# Side-chain replacements in a minibinder against a Chloroflexota protein

The target is a muconolactone isomerase domain-containing protein from Chloroflexota.

Target sequence: MLYLVITTPLPGKPSEAQSDRQELWKWAAPLMDRGIIRDRYMYAKVGRGRMALFDVSSNEELHGYLSQWLEFVPAEMQVIPLMDSQAMMDYLASPTT

Starting binder sequence: SLSPEEREIIIIVLVIQIRLIIEKAGGVEKLSPEERRLIRLIIRQLKKLGFSDEEIKEYMEQFGIPPDPFFEEDH

Computed backbone of the complex, before any changes:
Amino acid sequence: MLYLVITTPLPGKPSEAQSDRQELWKWAAPLMDRGIIRDRYMYAKVGRGRMALFDVSSNEELHGYLSQWLEFVPAEMQVIPLMDSQAMMDYLASPTT
Amino acid sequence: SLSPEEREIIIIVLVIQIRLIIEKAGGVEKLSPEERRLIRLIIRQLKKLGFSDEEIKEYMEQFGIPPDPFFEEDH
């Protein structure tokens, strides 16, 4: 199951210093190696938001990872379920209204 | 009407969907005609929602998608 997670940093002090981001990246590295985090992007349009594409087996698994993320960088999070590759191909094969 | 934040989320989601189609195919050069049609449909939906060609291309480039193959075939 694919989820786009968009984070918006909470307002406040520079607790988002380089060391906090470094610890987040260290935490994320094994998840990227396992294919759980497929991509990470800077959300640069407003503020210092970040995005990550998660590939997980359940909502509970995702919640566990996001809870760990929040311990590194406090943020508001938007979770958007994405259509997987097979569902996208099935959508292509169906008639549209 | 959509807020500026809602509008931005929509284009991000749809551009990510384009990237996922390309990744499954193994690259732009390996897209089937059906996959190309879906990508063009997504771009058309963005235009109907009021996004300009420049806005769409900007987001595609931000996500590592070359836009020209999908805009030059329009005639």
């Amino acid at each position: 199951m694919l989820y786009l997670v968009i984070t918006t940093p909470l307002p406040g002090k520079p607790s988002e210093a380089q060391s906090d981001r470094q610890e987040l990246w260290k935490w994320a590295a094994p998840l990227m190696d396992r294919g759980i985090i497929r991509d990470r992007y800077m959300y640069a349009k407003v503020g210092r938001g970040r995005m990550a594409l998660f590939d997980v087996s359940s909502n509970e698994e995702l919640h566990g990872y996001l809870s760990q993320w929040l311990e590194f960088v406090p943020a508001e999070m938007q979770v958007i379920p994405l259509m997987d590759s097979q569902a996208m191909m099935d959508y292509l094969a169906s008639p549209t209204t | 009407s959509l807020s500026p934040e809602e509008r931005e989320i929509i284009i991000i989601v749809l551009v990510i969907q384009i990237r996922l189609i390309i990744e499954k195919a193994g690259g732009v050069e390996k897209l089937s005609p059906e996959e190309r049609r879906l990508i063009r449909l997504i771009i058309r939906q963005l235009k109907k929602l009021g996004f300009s060609d420049e806005e769409i291309k900007e987001y595609m480039e931000q996500f590592g998608i070359p836009p020209d193959p999908f805009f030059e075939e329009d005639h």

All structures, and all judgments of whether binding rises, falls or holds, are computed rather than measured.

## Helix 1 and the edges of the interface

The first design makes the replacements Q45Y+Q62M+E72S in the starting binder, which serves as the initial reference. Q45 in helix 2, Q62 in helix 3 and E72 in a loop have no stable contact with the target. This form of the binder is predicted to grip the target about as tightly, and the reference stays. Y45 rests against target L92, M62 meets target K45, and binder Q17 gains a hydrogen bond to the backbone of target M83. Added contacts evidently need not add strength.

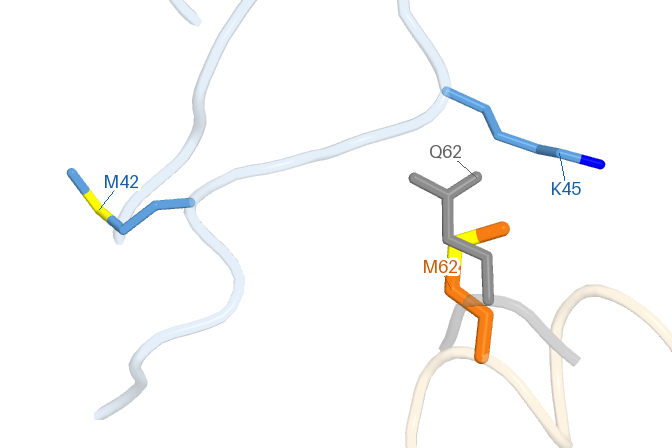
Q62M beside target M42 and K45, with the old side chain in gray, the new one in orange and target residues in blue. These views use one predicted model apiece and draw its polar contacts as dashes; the text follows the consensus of the predictions, so the two can differ.

V13T alters a helix 1 valine that lies against target I80. Introducing it keeps the predicted affinity about level, and it is not adopted. The threonine only grazes target L4, I80 and L82, while binder I9 gains contact with target Q78. Threonine is branched like valine, which may explain why its hydroxyl is tolerated beside a hydrophobic strand surface.

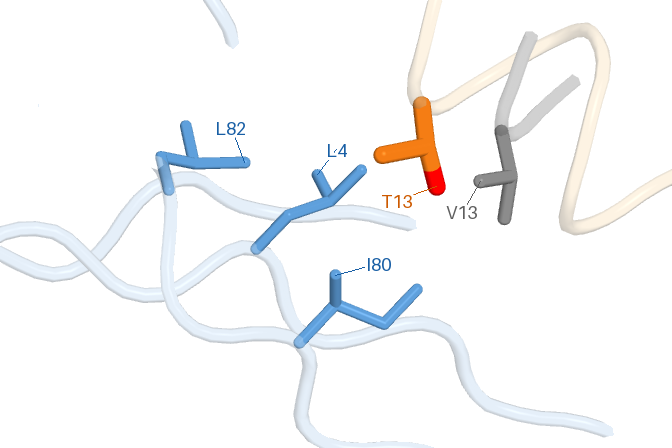
V13T with target L4, I80 and L82.

R19S+I21V changes two helix 1 residues: R19, which leans on target Y41, and I21, which has no stable partner. Swapping in the pair is expected to leave an equally good binder, so the reference holds. S19 keeps the contact with target Y41 and adds a hydrogen bond to it, perhaps making up for the shorter side chain. V21 brushes target S85.

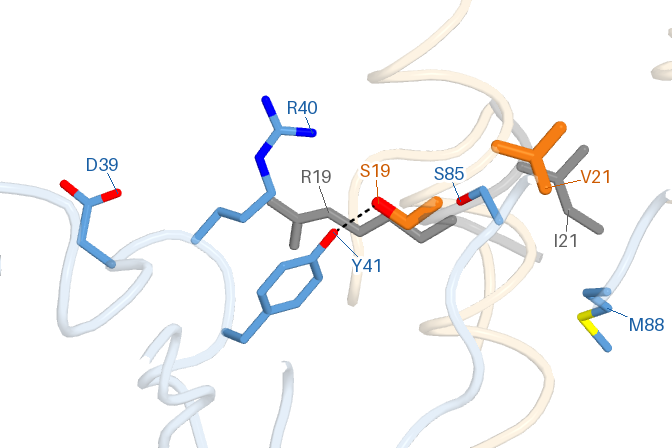
R19S+I21V with target D39, R40, Y41, S85 and M88.

R19A+E35D shortens the same arginine along with helix 2 residue E35, which touches target M89. In the model, this form holds the target as tightly as the reference and does not displace it. Neither new residue keeps a stable contact, although binder Q45 now reaches target L92. The lost contacts probably contribute little in this background.

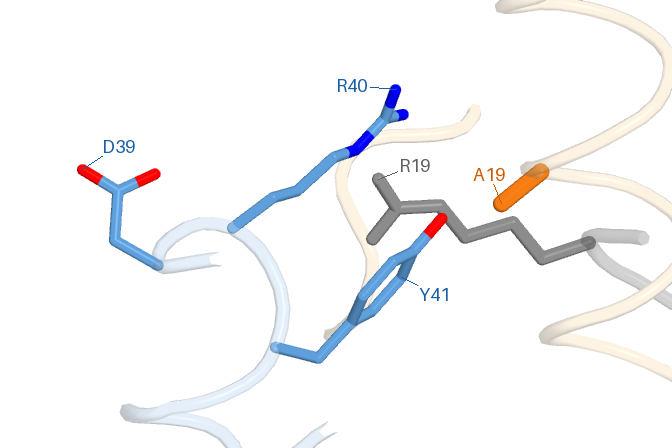
R19A with target D39, R40 and Y41.

Q62N trims a helix 3 glutamine that has no lasting contact with the target. Introducing it preserves the computed affinity, and the reference is unchanged. N62 is likewise unengaged. Elsewhere, binder Q17 gains the hydrogen bond to the backbone of target M83, and binder E23 loses its salt bridge with target R38, changes that may be minor or may cancel.

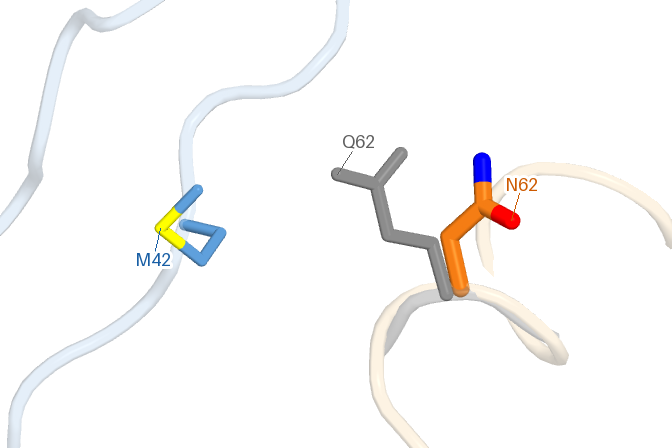
Q62N with target M42.

L20Y+E34V+E35M replaces helix 1 residue L20, which sits against target L2, and two helix 2 glutamates: the unengaged E34, and E35 beside target M89. Swapping these in leaves a weaker predicted binder, and they are dropped. The model cannot place this design reliably on the target, so contacts offer no explanation. Tyrosine may be too bulky for position 20, but its effect cannot be separated from the others.

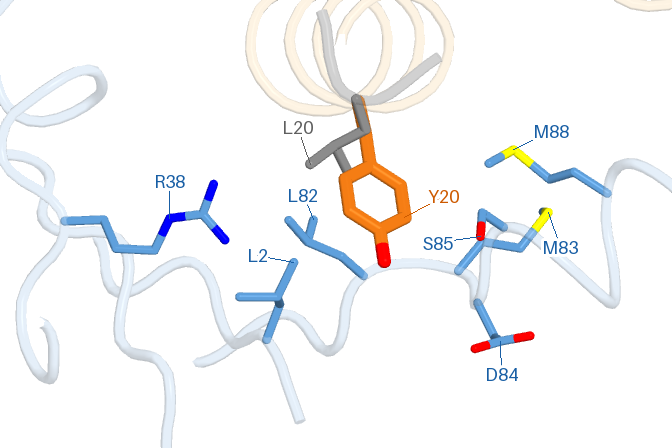
L20Y with target residues including L2, R38, L82 and M83.

L14W+L49Q replaces leucines in helices 1 and 2, neither in stable contact with the target. This form is predicted to grip the target far more tightly, and it becomes the reference. W14 lies against target M83, M88, Y91 and L92, while Q49 stays unengaged. Binder Q17 adds contact with target L82 and a hydrogen bond to the backbone of target M83, and binder L20 reaches target L53. The broad indole ring plausibly covers a hydrophobic patch that leucine cannot reach, although neither replacement is tested alone.

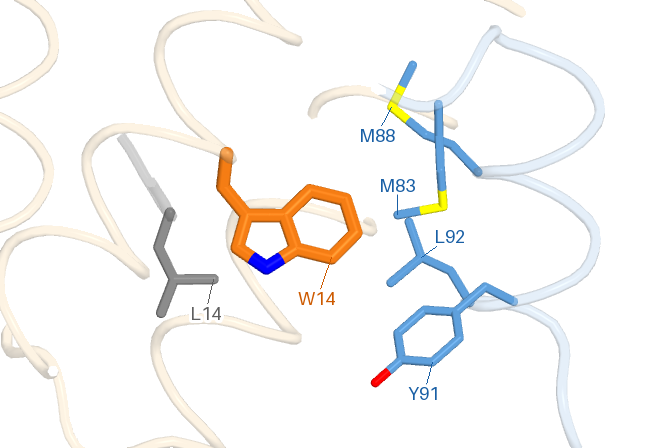
L14W with target M83, M88, Y91 and L92.

L20W enlarges the helix 1 leucine that now touches target L2 and L53. Introducing it sharply lowers the predicted affinity, so leucine stays. W20 retains target L2 but trades L53 for R38. The likely reason is that this site on the target's strands fits a compact aliphatic side chain better than a large ring, which also agrees with the design containing L20Y.

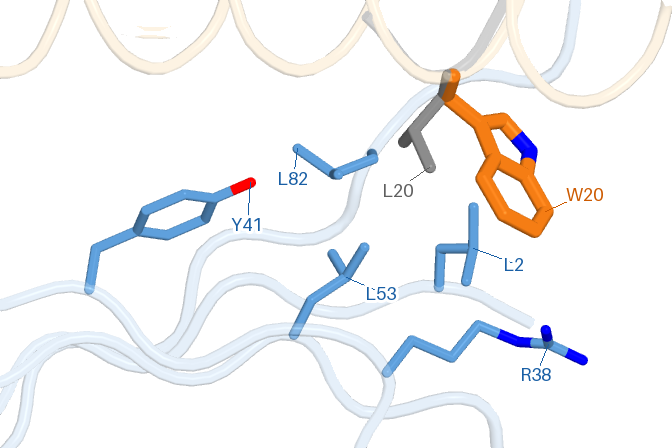
L20W with target L2, R38, Y41, L53 and L82.

## Helix 2, the target's C-terminal helix and its K45 loop

R19W+L38T+Q45I affects helices 1 and 2. In the reference, R19 forms a salt bridge with target D39 and touches target Y41, L38 nestles among target S85, M88 and M89, and Q45 meets target L92. Swapping in all three is expected to leave a weaker binder, and none is kept. T38 contacts target M89 and L92, while W19 only skims target R38 and L53, and I45 only skims target L92. Binder E8, E34 and E35 gain contacts, but W14 loses target M83 and Y91, and Q17 loses target L82. That disturbed packing may explain the decline, which cannot be assigned to one replacement.

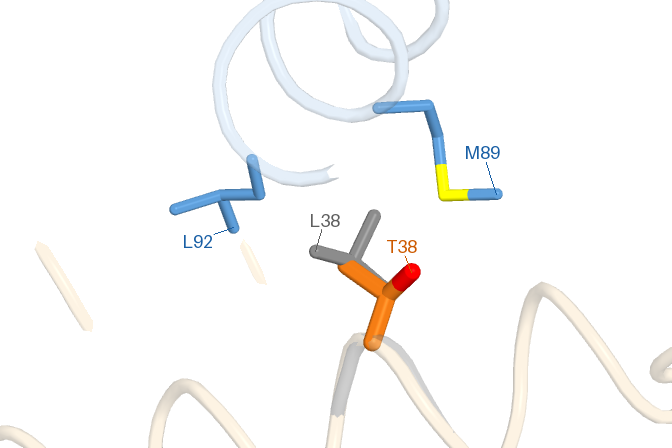
L38T with target M89 and L92, the old binder overlaid on the new pose.

Q45F changes only the helix 2 glutamine that meets target L92. The Q45F form grips the target more tightly in the model and becomes the reference. F45 keeps that contact and extends to target Y91 and T97, probably continuing the hydrophobic surface begun by binder W14. The earlier design with tyrosine here shows no gain, possibly because it lacks W14, or because of the hydroxyl or the accompanying replacements.

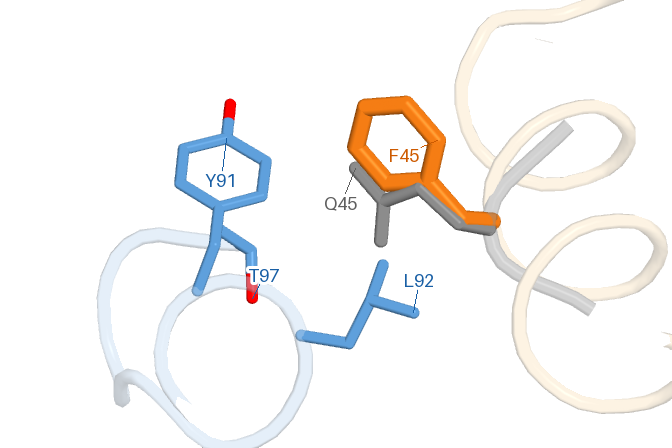
Q45F with target Y91, L92 and T97.

E8R+Y59W replaces residues in helices 1 and 3 that each lightly touch target K45. Introducing the pair leaves the computed affinity about the same, and the reference stands. Neither R8 nor W59 makes a lasting contact, suggesting that the original glancing contacts with this loop matter little.

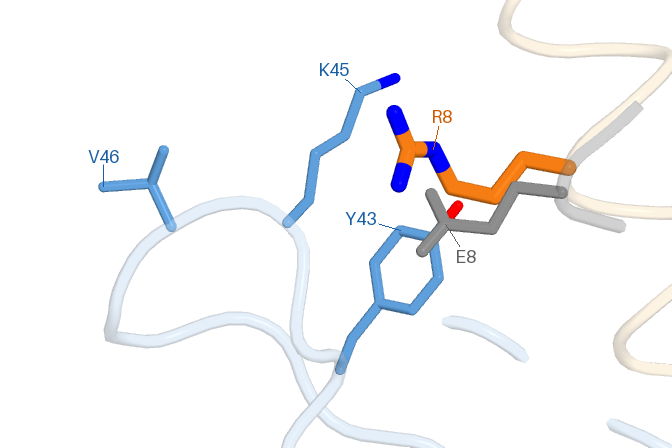
E8R with target Y43, K45 and V46.

I21F+L38D+E58K spans all three helices. I21 now touches target M88, L38 lies among target S85, M88 and M89, and E58 has no stable partner. Swapping in this set leaves a much weaker predicted binder, and it is discarded. F21 and D38 both contact target M89 but lose M88, and K58 is unengaged. Binder V13 shifts from target I80 to L82, and binder Q17 gives up target L82 and the M83 backbone for target S85. A carboxylate beside methionines is likely to be costly, though the bulk of F21 could also disturb the fit.

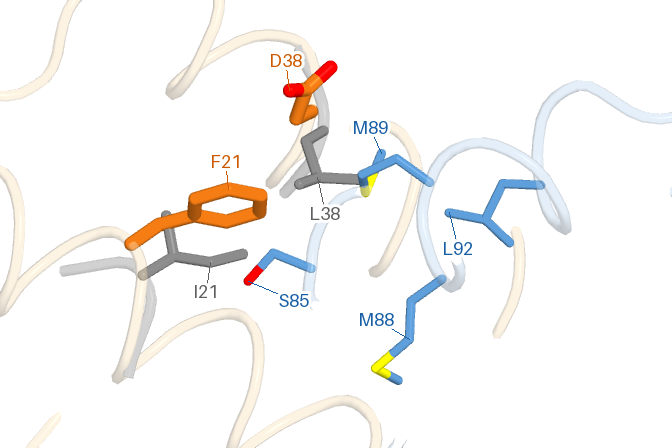
I21F+L38D with target S85, M88, M89 and L92.

Y59D replaces the helix 3 tyrosine that grazes target K45. This form is predicted to hold the target just as tightly and is not carried forward. D59 makes a salt bridge with that lysine, and binder E8 gains contact with target V46. An exposed ion pair may do little more than repay the cost of displacing water from its charges.

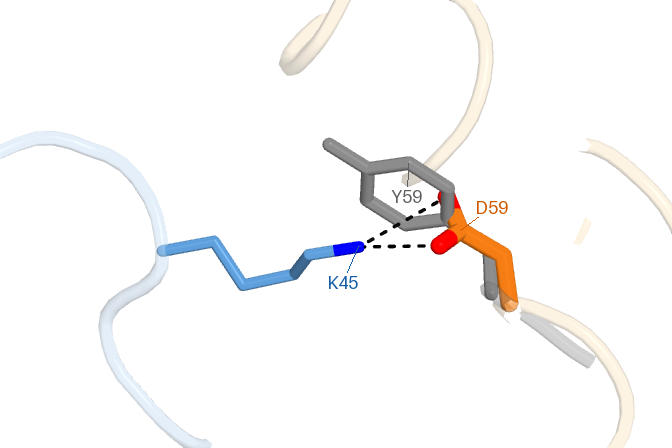
Y59D with target K45.

E8D+R19N+F45K alters helix 1 residues E8, which brushes target K45, and R19, which leans on target Y41, together with helix 2 residue F45, against target Y91, L92 and T97. Introducing them lowers the predicted affinity, and the reference is retained. The binder's new lysine keeps only target L92, D8 meets target V46, and N19 scarcely reaches target Y41. Binder L20 loses target L53, while binder I16 gains target Y41 and binder E58 pairs with target K45. Loss of the aromatic ring is a plausible contributor, given the result for Q45F alone.

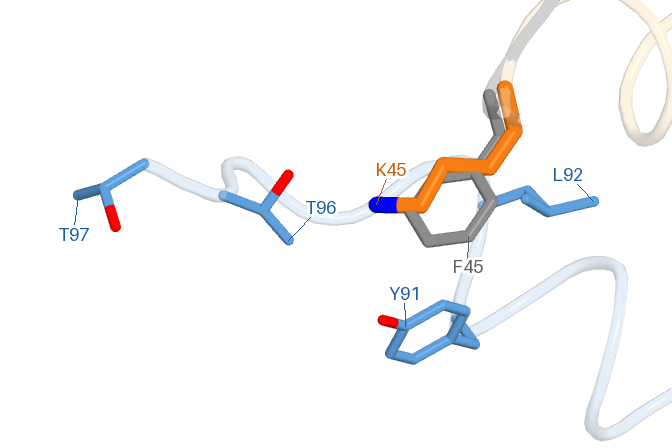
F45K with target Y91, L92, T96 and T97.

## The target's strands and the flanking contacts

Q62M, now on its own, replaces a helix 3 glutamine in faint contact with target Y43. Swapping it in is expected to leave an equally good binder, and glutamine stays. M62 has no stable partner, although binder E8 meets target V46 and binder E58 forms a salt bridge with target K45. Position 62 appears too peripheral to matter much.

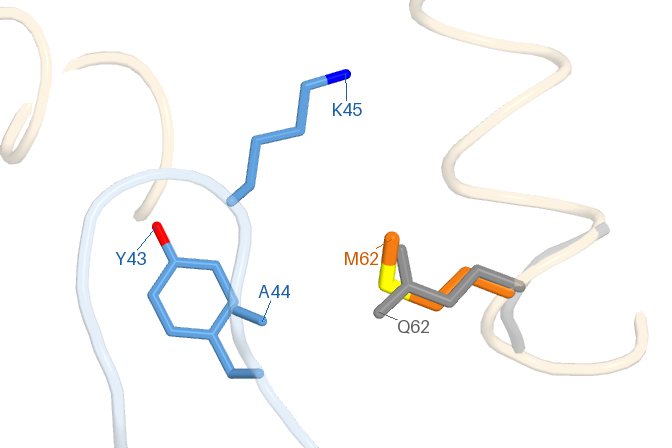
Q62M with target Y43, A44 and K45.

E5R+Q62S changes that glutamine near target Y43 and the unengaged E5 in helix 1. The modelled grip of this form is about as tight, so the reference remains. R5 hydrogen-bonds to target T8 and Q78, while S62 makes no lasting contact. Competition from water may limit the value of the new polar bonds.

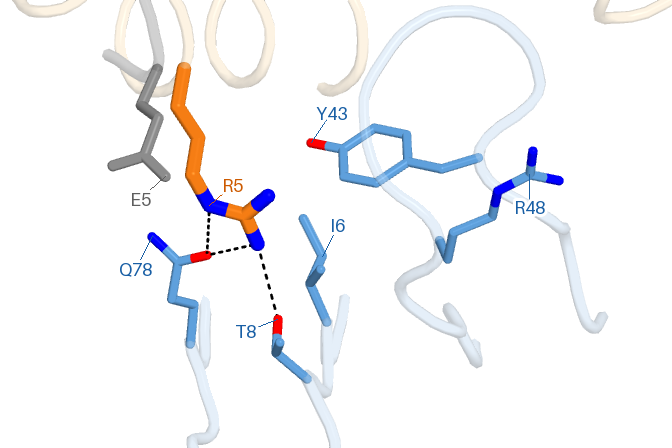
E5R with target I6, T8, Y43, R48 and Q78.

I9T+E23K+L38V replaces two lightly engaged helix 1 residues, I9 near target I6, Q78 and I80 and E23 near target R38, as well as helix 2 residue L38, against target S85, M88 and M89. Introducing the set greatly lowers the computed affinity, and it is rejected. T9 keeps the same faint contacts, K23 forms a salt bridge with target D39, and binder I16 gains target Y41, but V38 retains only target M89. Valine may be too short, as threonine and aspartate also lose target S85 and M88 here, though the other replacements could share responsibility.

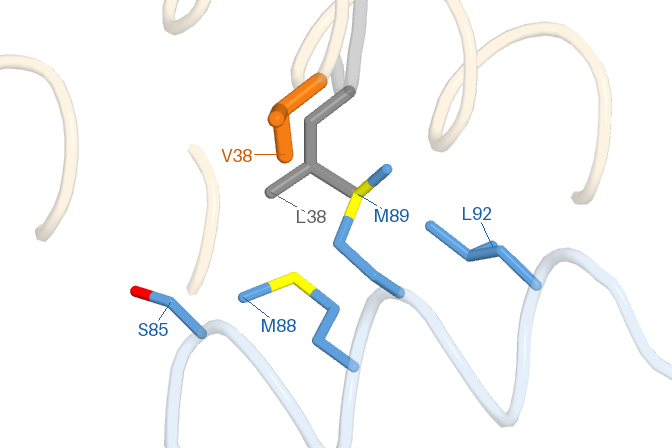
L38V with target S85, M88, M89 and L92.

I21V+E34K+G64E shortens helix 1 residue I21, which touches target M88, and changes the unengaged E34 in helix 2 and G64 in a loop. Swapping these in leaves a stronger predicted binder, which becomes the reference. V21 only brushes target S85 and M88, K34 lies along target M89, and E64 forms a salt bridge with target R40. Binder E23 also pairs with that arginine, binder R19 brings a like charge close to it, and binder I16 gains target Y41. Acidic partners around target R40 may help, as may the lysine's aliphatic stem, but no design isolates these effects.

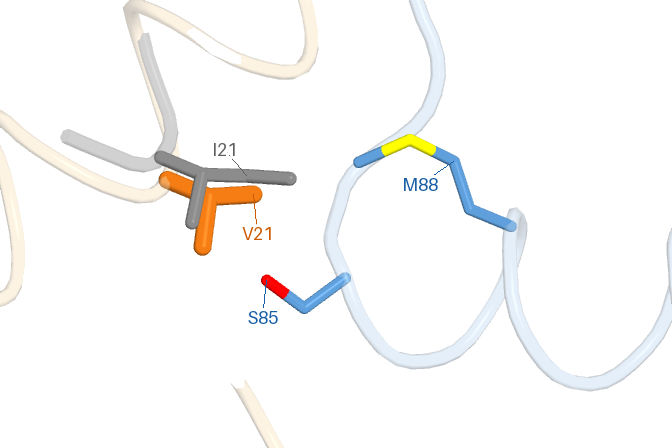
I21V with target S85 and M88.

V13T+E72S replaces the helix 1 valine against target I80 and a loop glutamate with no stable contact. This form is predicted to grip the target just as tightly, and the reference is kept. T13 again grazes target L4, I80 and L82, and S72 remains unengaged. Binder E8 gains target V46, and binder I16 gains target M51. As before, threonine seems close enough in shape to stand in for valine.

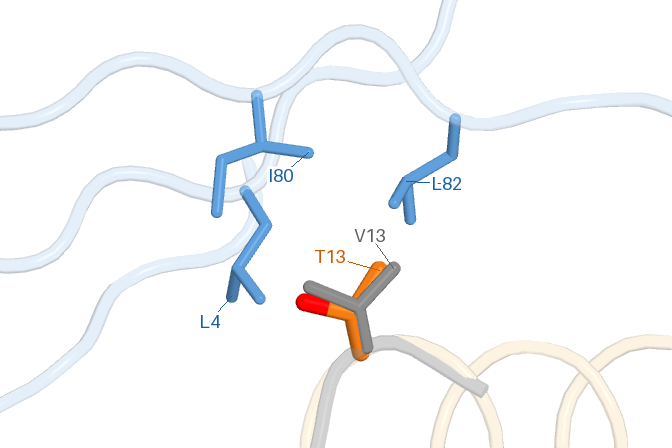
V13T with target L4, I80 and L82.

## The interface as a whole

The best design carries L14W+I21V+E34K+Q45F+L49Q+G64E. It is predicted to bind far more strongly than the starting binder, and its interface is modelled with confidence.

Its sequence is: SLSPEEREIIIIVWVIQIRLVIEKAGGVEKLSPKERRLIRLIIRFLKKQGFSDEEIKEYMEQFEIPPDPFFEEDH

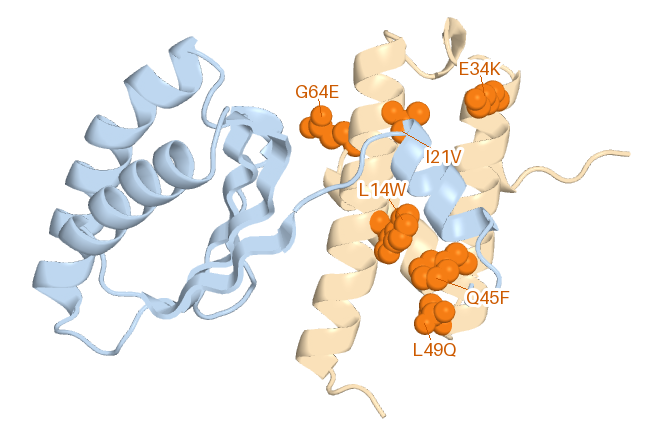
The whole final complex, with the target in pale blue, the binder in pale orange and side chains that differ from the start as orange spheres.

The predictions favor hydrophobic coverage of the target's C-terminal region: tryptophan at binder position 14 against target M83, M88, Y91 and L92, phenylalanine at 45 against target Y91, L92 and T97, and leucine at 38 against target S85, M88 and M89. Of these, only the phenylalanine is supported by a replacement made alone.

Along the target's strands, the favored binder presents aliphatic I9, I12, V13, I16 and L20, with F63 against target M51, and it tolerates threonine at 13. Binder Q17 supplies a hydrogen bond to the backbone of target M83. At the edges, the best model places binder E23 and E64 by target R40, and binder K34 along target M89.

The predictions disfavor large aromatic residues at binder position 20. On the evidence of combined replacements, they also disfavor shorter or acidic residues at 38 and lysine in place of the ring at 45. New contacts from binder positions 5, 59 and 62 bring no clear predicted gain.